Engineer: The target is a single-stranded DNA-binding protein from Bacteroidales: MKKIENSFCVSGFIGQDATIREFQNASVARFSLAVSHGEKDKEGKVQYTSAFVNLEAWRKNEAKSSFDILKKGTLITCQGYLKPETWTGEDGKERNRINWVVTKFYPAEEIEQGKKG

The starting binder is an antibody Fv: VH: QVHLEESGGGLVKPGGSLRLSCVASGFTFSDYAMSWIRQAPGKGLEWLSYINHDGSITSNADSMKGRFTISRDNARSSLYLQVHSLRVEDTAVYYCARDRDKGRRFGFALAHWGQGTLVTVSS VL: QSALTQPPSASGTPGQRVTISCSGSSSDGGIEGLHWYQQLPGTAPKLLIYSDDERRSGVPDRFSGSRSGTSASLAISGLRSEDEADYYCAAELFLAIELVFGTGTKVTVL

The predicted pose of the binder on its target:
């Protein structure tokens, strides 16, 4: 069996307070993270580009308070996996997007000990 | 032909309840997400509620304060909206609408609409 | 208060180009996609443009949409008398898992 990897770990500032929705058996938090990347230009200066990435995290309803740290301006580290979603458009063409599913999140100054993804 | 037919509107007193229905035909109902939208007389469109293809996920506009409950019966190709604690400002034409895309988890491109059913809330 | 702002009216003569703006605030969160609807008097809305700029099959190419951030625009070129209608933008909000309609624009053909 071939080894397949599917995980991410990113840190960034939360763009605005997470939106939390409760369903019958689980709650979701949706939020955005400002992700930056630096590259050197022709003169050797680092140029940064930045964009918001939309993320979602799921918890059982009794653990919904864990979402309380997801506030605008918080520097947070998110770990998770990329979940492909596919659907069929009205024209019959297959369409897709990538859903960034967060399984673990914590303030950037904390390091989760012993866990490897 | 995709067809959606709303029913269950009518005159109701403030504080009352109604159950709106939407019967679908001309497509496989269980493949598509559905929404309810309303329009008060002379006013704009207001999205109310959403349900995905198998009913496992629903979403309501925050302004509804939990007074509206969307549900579906895929065996009967029917969508429902239970409306409680009706107020005069809930007077509107209520539309059901189908997402454009088959199988999209959060599909809000509402491509097919019924003709609406009028709910009048008056004492 | 999530309604998208549109001008209440717009007008033009036959053959002219009419543009309708649609704007949200920076506090509305991320917009997954923005759609445009036409509502003729006494009828249900009809989807014209979805996902910012994609024209639905059967919609004339004189209708076009665009979006930059929280600002969007619908253009109607070659204006015809049958284009006299109300037009609504609608945004899918990622954070809220909601659809929000704009305030609506009445287009009059002079």
């Amino acid at each position: 069996m071939k080894k397949i990897e599917n995980s991410f770990c990113v840190s960034g500032f939360i763009g605005q307070d997470a939106t939390i929705r409760e369903f019958q058996n689980a709650s979701v938090a949706r939020f955005s993270l400002a992700v930056s990347h630096g590259e050197k230009d022709k003169e050797g200066k680092v140029q940064y580009t930045s964009a918001f990435v939309n993320l979602e995290a799921w918890r059982k309803n009794e653990a919904k308070s864990s979402f309380d740290i997801l506030k605008k301006g918080t520097l947070i580290t998110c770990q998770g996996y990329l979940k492909p979603e596919t659907w069929t458009g009205e024209d019959g063409k297959e369409r897709n997007r990538i859903n960034w599913v967060v399984t673990k999140f914590y303030p950037a100054e904390e390091i989760e000990q012993g866990k490897k993804g | 032909q995709v067809h959606l037919e709303e029913s269950g509107g009518g005159l109701v007193k403030p504080g009352g309840s109604l159950r709106l229905s939407c019967v679908a035909s001309g497509f496989t109902f269980s493949d598509y997400a559905m929404s309810w939208i309303r329009q008060a007389p002379g006013k704009g469109l207001e999205w109310l509620s959403y349900i995905n293809h198998d009913g496992s996920i629903t979403s309501n506009a925050d302004s509804m304060k939990g007074r509206f409950t969307i549900s579906r019966d895929n065996a009967r190709s029917s969508l429902y909206l239970q409306v409680h604690s009706l107020r005069v400002e809930d007077t509107a034409v209520y539309y059901c609408a189908r997402d454009r895309d088959k199988g999209r988890r959060f599909g809000f491109a509402l491509a097919h609409w019924g003709q609406g059913t009028l709910v009048t809330v008056s004492s | 208060q999530s309604a998208l702002t549109q001008p209440p009216s717009a007008s033009g003569t036959p053959g002219q180009r009419v543009t309708i703006s649609c704007s949200g605030s920076s506090s509305d969160g991320g917009i997954e996609g923005l759609h445009w609807y036409q509502q003729l008097p006494g009828t249900a809305p009809k989807l014209l443009i979805y996902s910012d700029d994609e024209r639905r099959s059967g919609v004339p190419d004189r209708f076009s949409g665009s979006r930059s951030g929280t600002s969007a625009s619908l253009a109607i070129s070659g204006l015809r008398s049958e284009d006299e209608a109300d037009y609504y933008c609608a945004a899918e909000l990622f954070l809220a898992i909601e659809l929000v309609f704009g305030t609506g624009t009445k287009v009059t053909v002079l």

Where do they meet?

Analyst: Mostly along the target's strands. Binder residues carry H: or L: for heavy or light chain, target residues have no prefix, and numbering is sequential along each chain. CDR-L3 lies against Thr19, Arg21, Arg30 and Phe31, CDR-H2 meets Phe23, and CDR-H3 follows Trp87 through Glu90. All structures and changes in binding here are computed, not measured.

Engineer: What would you expect H:p.Arg105Trp to do to binding?

Analyst: Probably weaken it greatly. In CDR-H3, H:Arg105 forms salt bridges with Glu56 and Glu85, while sitting near the like charges of Arg30 and Arg97. The tryptophan variant cannot be placed reliably on the target, so there are no new contacts to compare. Its rigid ring may be too bulky here. The starting Fv remains the working design.

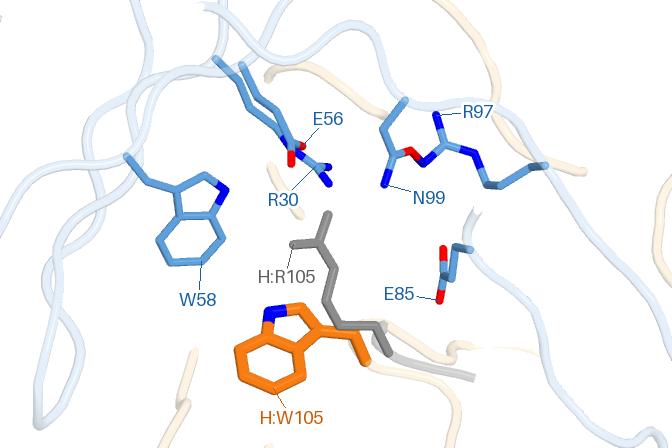
H:p.Arg105Trp, with the old side chain gray, the new one orange, and target residues including Arg30, Glu56, Glu85 and Arg97 blue. Dashes in these pictures mark polar contacts in a single prediction; some don't hold up in repeat predictions, and the text doesn't count them.

Engineer: Should I prioritize H:p.Arg105Pro when choosing binders to make?

Analyst: Yes, predicted binding rises. Proline gives up both salt bridges but rests against Glu85, and it brings no positive charge near Arg30 and Arg97. Relieving that repulsion with a compact residue may be what helps. Elsewhere, Arg21 trades its hydrogen bond to H:Ser59 for a salt bridge with H:Asp62 and contact with L:Ile97. This variant becomes the working design.

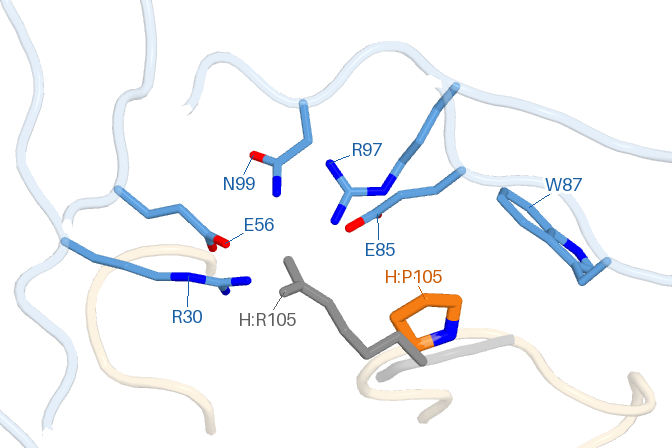
H:p.Arg105Pro among target residues including Arg30, Glu56, Glu85 and Arg97.

Engineer: I'm thinking about L:p.Leu95Ser. Worth it?

Analyst: Probably not; binding is predicted to fall. In CDR-L3, L:Leu95 lies against Arg30 and Phe31 and makes a backbone hydrogen bond to Thr19. Serine keeps the bond but loses the packing, which suggests that a small polar side chain cannot cover this patch. The working design keeps leucine.

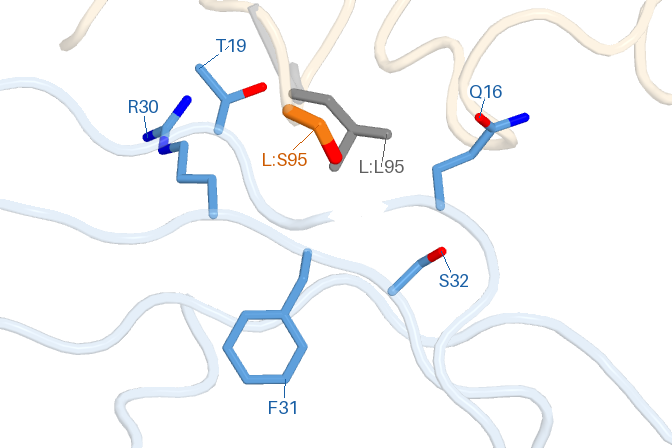
L:p.Leu95Ser with target residues Gln16, Thr19, Arg30, Phe31 and Ser32.

Engineer: Is H:p.Ile57Lys harmful or helpful to the complex?

Analyst: Helpful, by the prediction. In CDR-H2, H:Ile57 touches only Phe23, whereas lysine reaches Trp58 too. A long side chain with a positive tip can lie favorably against aromatic rings, which may explain the gain. H:Ser56 also gains a backbone-to-backbone hydrogen bond with Gln24, and H:Asn60 a backbone hydrogen bond to Arg21, while the H:Asp62 salt bridge goes. Lysine joins the working design.

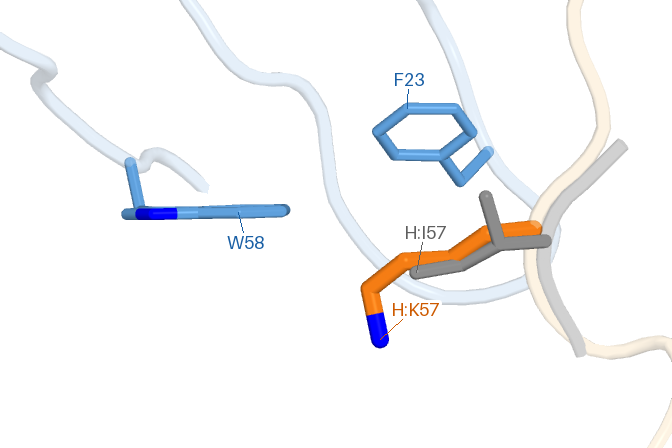
H:p.Ile57Lys beside the target's Phe23 and Trp58.

Engineer: What, if anything, should L:p.Asp28Phe do to binding?

Analyst: Probably nothing. Aspartate and phenylalanine both only graze Gln16 from this CDR-L1 position, so the ring seems to have little to settle against. The contact between H:Pro105 and Glu85 is lost at no evident cost. The substitution is not kept.

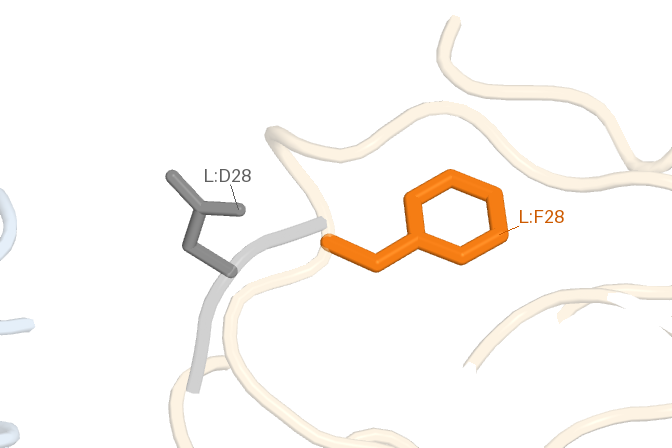
L:p.Asp28Phe, with the old binder laid onto the new pose and no target residue near enough to draw.

Engineer: Does H:p.His112Lys deserve priority?

Analyst: Not particularly; predicted binding is about the same. H:His112 in CDR-H3 hydrogen-bonds to Glu90, while lysine hardly reaches it. Either that bond contributes little, or attraction between the opposite charges makes up for it. Histidine stays.

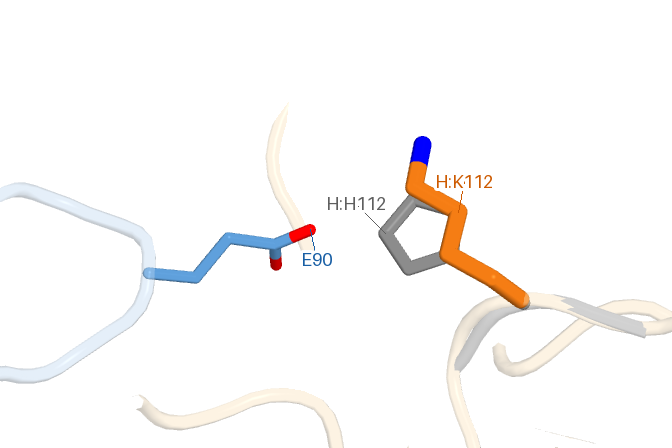
H:p.His112Lys near the target's Glu90.

Engineer: Is L:p.Leu95Ile worth making?

Analyst: Probably, yes. A gain in binding is predicted. Isoleucine retains leucine's contacts with Gln16 and Phe31 and the backbone bond to Thr19, but leans on Ser32 instead of Arg30. The H:Asn60 bond to Arg21 disappears. Since the two side chains are the same size, shape is the likely cause: branching nearer the backbone may suit this surface. The working design takes isoleucine.

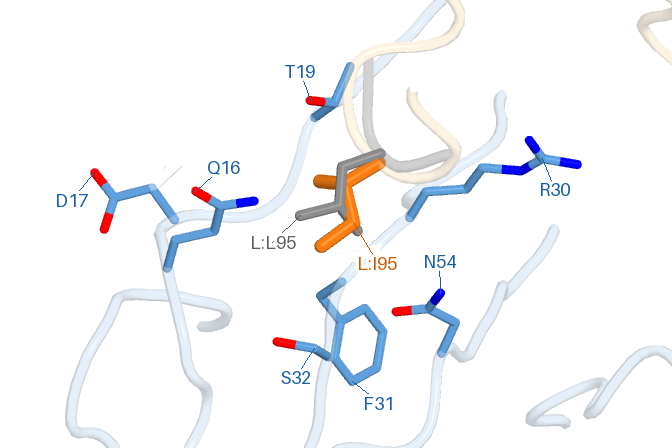
L:p.Leu95Ile with target residues including Gln16, Thr19, Arg30, Phe31 and Ser32.

Engineer: Would L:p.Ile95Met help or harm the complex?

Analyst: It is predicted to harm it. Methionine still touches Gln16 and Phe31 and adds Ala18 and Arg30, while H:Ser59 regains its bond to Arg21. However, the Ser32 contact and the backbone bond to Thr19 are gone. A longer, flexible side chain may reach more residues yet seat the loop less well. Isoleucine stays.

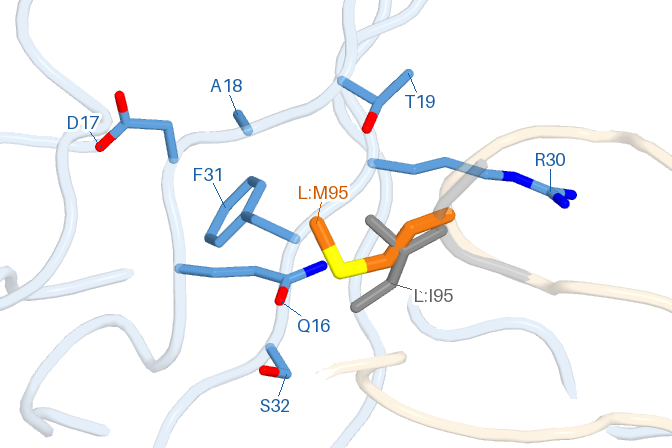
L:p.Ile95Met with target residues including Gln16, Ala18, Thr19, Arg30 and Phe31.

Engineer: How would you expect L:p.Arg56Lys to affect binding?

Analyst: Probably very little. Either residue at this CDR-L2 position forms a salt bridge with Glu90, so the two positive groups appear interchangeable. The bridge from H:Asp62 to Arg21 returns without a clear benefit. The working design keeps arginine.

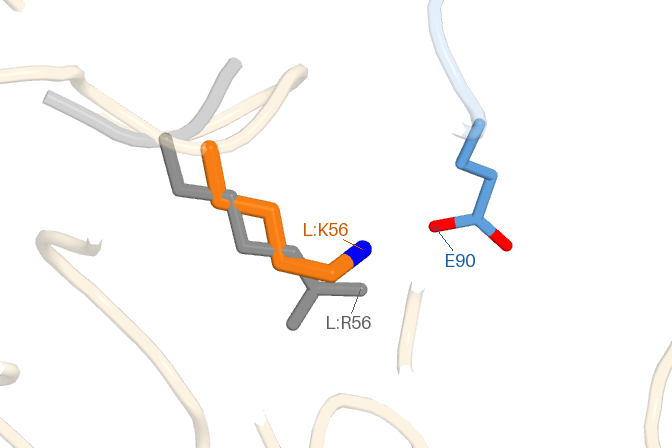
L:p.Arg56Lys beside the target's Glu90.

Engineer: Should I put H:p.Lys102Thr high on the list?

Analyst: No, deprioritize it; predicted binding falls sharply. H:Lys102 in CDR-H3 pairs its backbone with that of Thr88, and the threonine variant yields no trustworthy arrangement of the complex. Threonine has the same backbone groups, so that bond alone does not explain the loss. Its branching, or the missing charge, might alter the loop. Lysine stays.

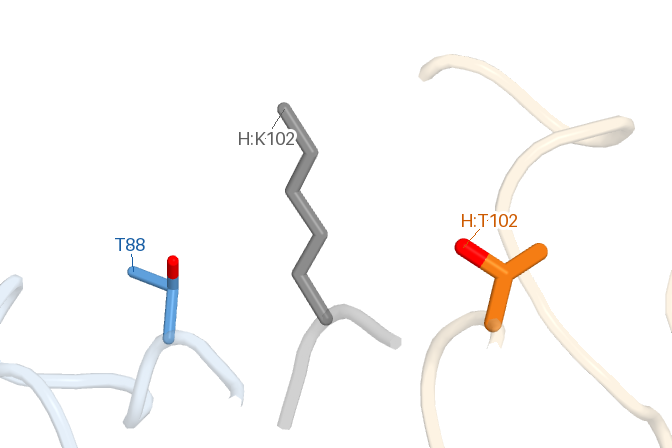
H:p.Lys102Thr near the target's Thr88, with the variant laid onto the earlier design's pose.

Engineer: I'm considering H:p.Phe106Glu. Worth it?

Analyst: Probably not; a large drop in binding is predicted. H:Phe106 in CDR-H3 rests against Phe23 and Arg30, whereas glutamate finds no stable partner. The hydrogen bonds from H:Ser56 to Gln24 and from framework residue L:Tyr50 to Arg95 also vanish. Arg30 might seem to invite an acid, but here it apparently serves as a surface for the ring. Phenylalanine is retained.

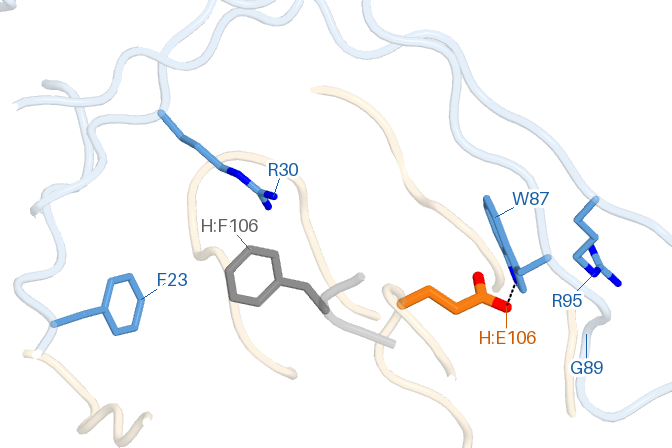
H:p.Phe106Glu with target residues Phe23, Arg30, Trp87, Gly89 and Arg95.

Engineer: Is H:p.Thr58Ala harmful or helpful?

Analyst: Neither; it is modelled as roughly neutral. Threonine and alanine both merely brush Phe23, so this CDR-H2 side chain probably contributes little. H:Asp62 gains its bridge to Arg21, while L:Phe94 loses contact with Leu55. The working design is unchanged.

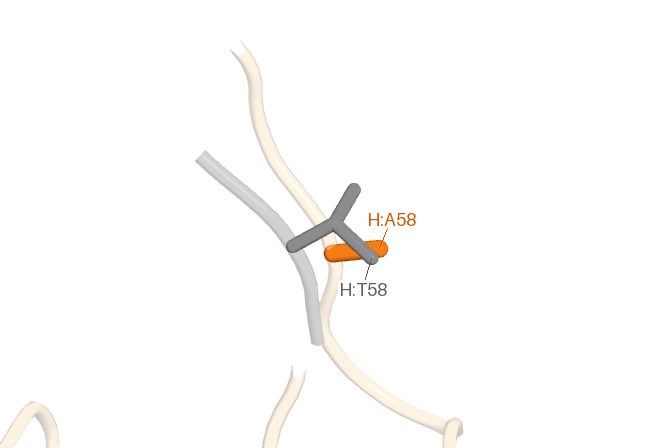
H:p.Thr58Ala, with no target residue close enough to draw.

Engineer: What do you expect from H:p.Arg100Ser?

Analyst: Probably no real change in binding. H:Arg100 in CDR-H3 lies against Glu90 but also near the positive Arg95. Serine removes that charge and only skims Gly89 and Glu90. Neighboring H:Asp101 loses its Gly89 contact and its bond to the Glu90 backbone, while H:Asp62 pairs with Arg21 and L:Phe94 meets Arg97. These gains and losses may cancel. Arginine stays.

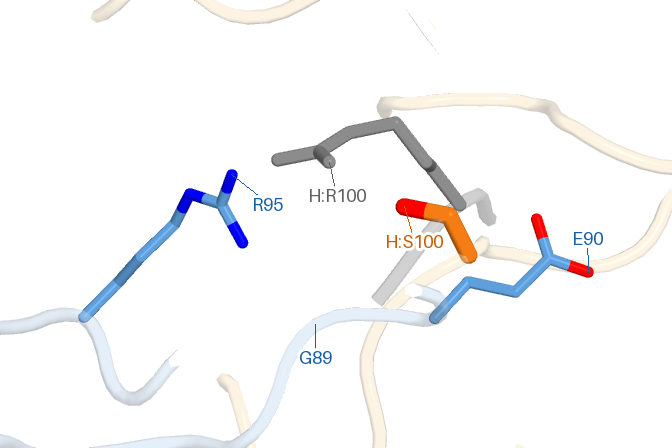
H:p.Arg100Ser with the target's Gly89, Glu90 and Arg95.

Engineer: Should I prioritize H:p.Ser59Glu?

Analyst: No; computed binding is much weaker. H:Ser59 in CDR-H2 has only marginal contact with Arg21, while glutamate presses against it and forms a salt bridge. But L:Glu98 loses its own bridge to Arg21, and the bonds from H:Ser56 to Gln24 and L:Tyr50 to Arg95 break. The new acid plausibly competes for an arginine that is already paired, shifting the wider interface. Serine stays.

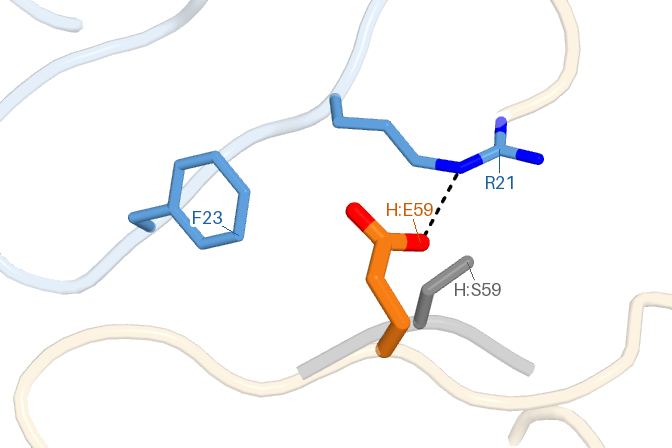
H:p.Ser59Glu beside the target's Arg21 and Phe23.

Engineer: Would H:p.Lys57Arg be worthwhile?

Analyst: Not for binding; no change is expected. Arginine contacts Phe23 and Trp58 as lysine does, consistent with these rings accepting either long, positive side chain. The working design keeps lysine.

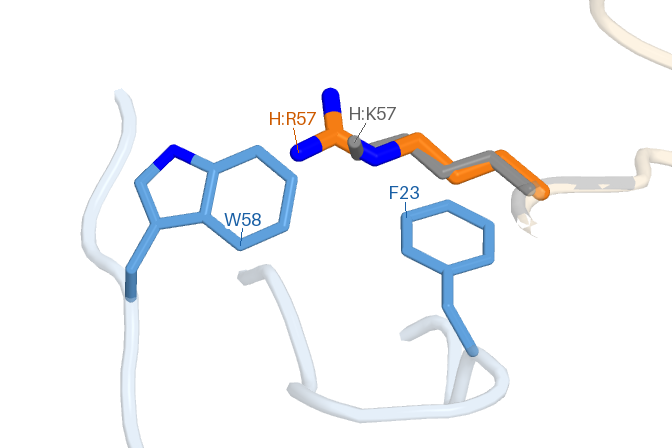
H:p.Lys57Arg beside the target's Phe23 and Trp58.

Engineer: Which design comes out best overall?

Analyst: The one carrying H:p.Ile57Lys + H:p.Arg105Pro + L:p.Leu95Ile. It is predicted to bind far better than the starting Fv, with a confidently modelled interface. Its sequence is: VH: QVHLEESGGGLVKPGGSLRLSCVASGFTFSDYAMSWIRQAPGKGLEWLSYINHDGSKTSNADSMKGRFTISRDNARSSLYLQVHSLRVEDTAVYYCARDRDKGRPFGFALAHWGQGTLVTVSS VL: QSALTQPPSASGTPGQRVTISCSGSSSDGGIEGLHWYQQLPGTAPKLLIYSDDERRSGVPDRFSGSRSGTSASLAISGLRSEDEADYYCAAELFIAIELVFGTGTKVTVL

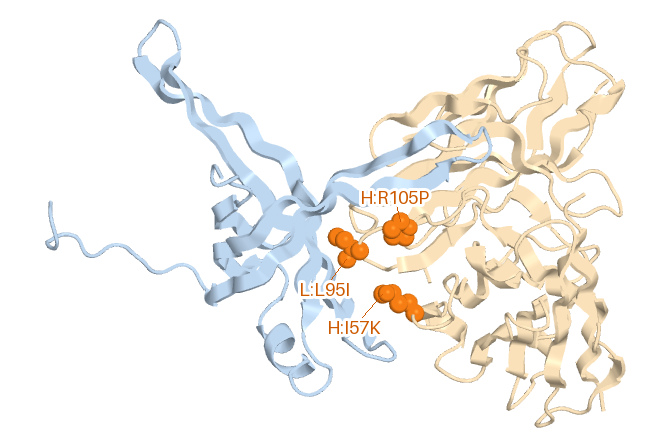
The whole final complex, with the target pale blue, the binder pale orange and the side chains that differ from the start as orange spheres.

Engineer: What does this target want from a binder?

Analyst: The predictions favor a long, positive side chain at H:57 against Phe23 and Trp58, and a branched hydrophobic one at L:95 against Gln16 and Phe31, with isoleucine ahead of leucine. At H:105, amid mixed charges, they prefer compact, neutral proline. They also favor keeping the ring of H:Phe106 on Phe23 and Arg30, lysine at H:102 where the backbone pairs with Thr88, and probably L:Glu98 as the partner of Arg21.

They argue against tryptophan at H:105, serine or methionine at L:95, threonine at H:102, and glutamate at H:59 or H:106, even with a target arginine nearby. The substitutions at L:28, L:56, H:58, H:100 and H:112 make little predicted difference. On this surface, the predictions reward side chains that fit closely while leaving the backbone bonds to Thr19, Gln24 and Thr88 in place.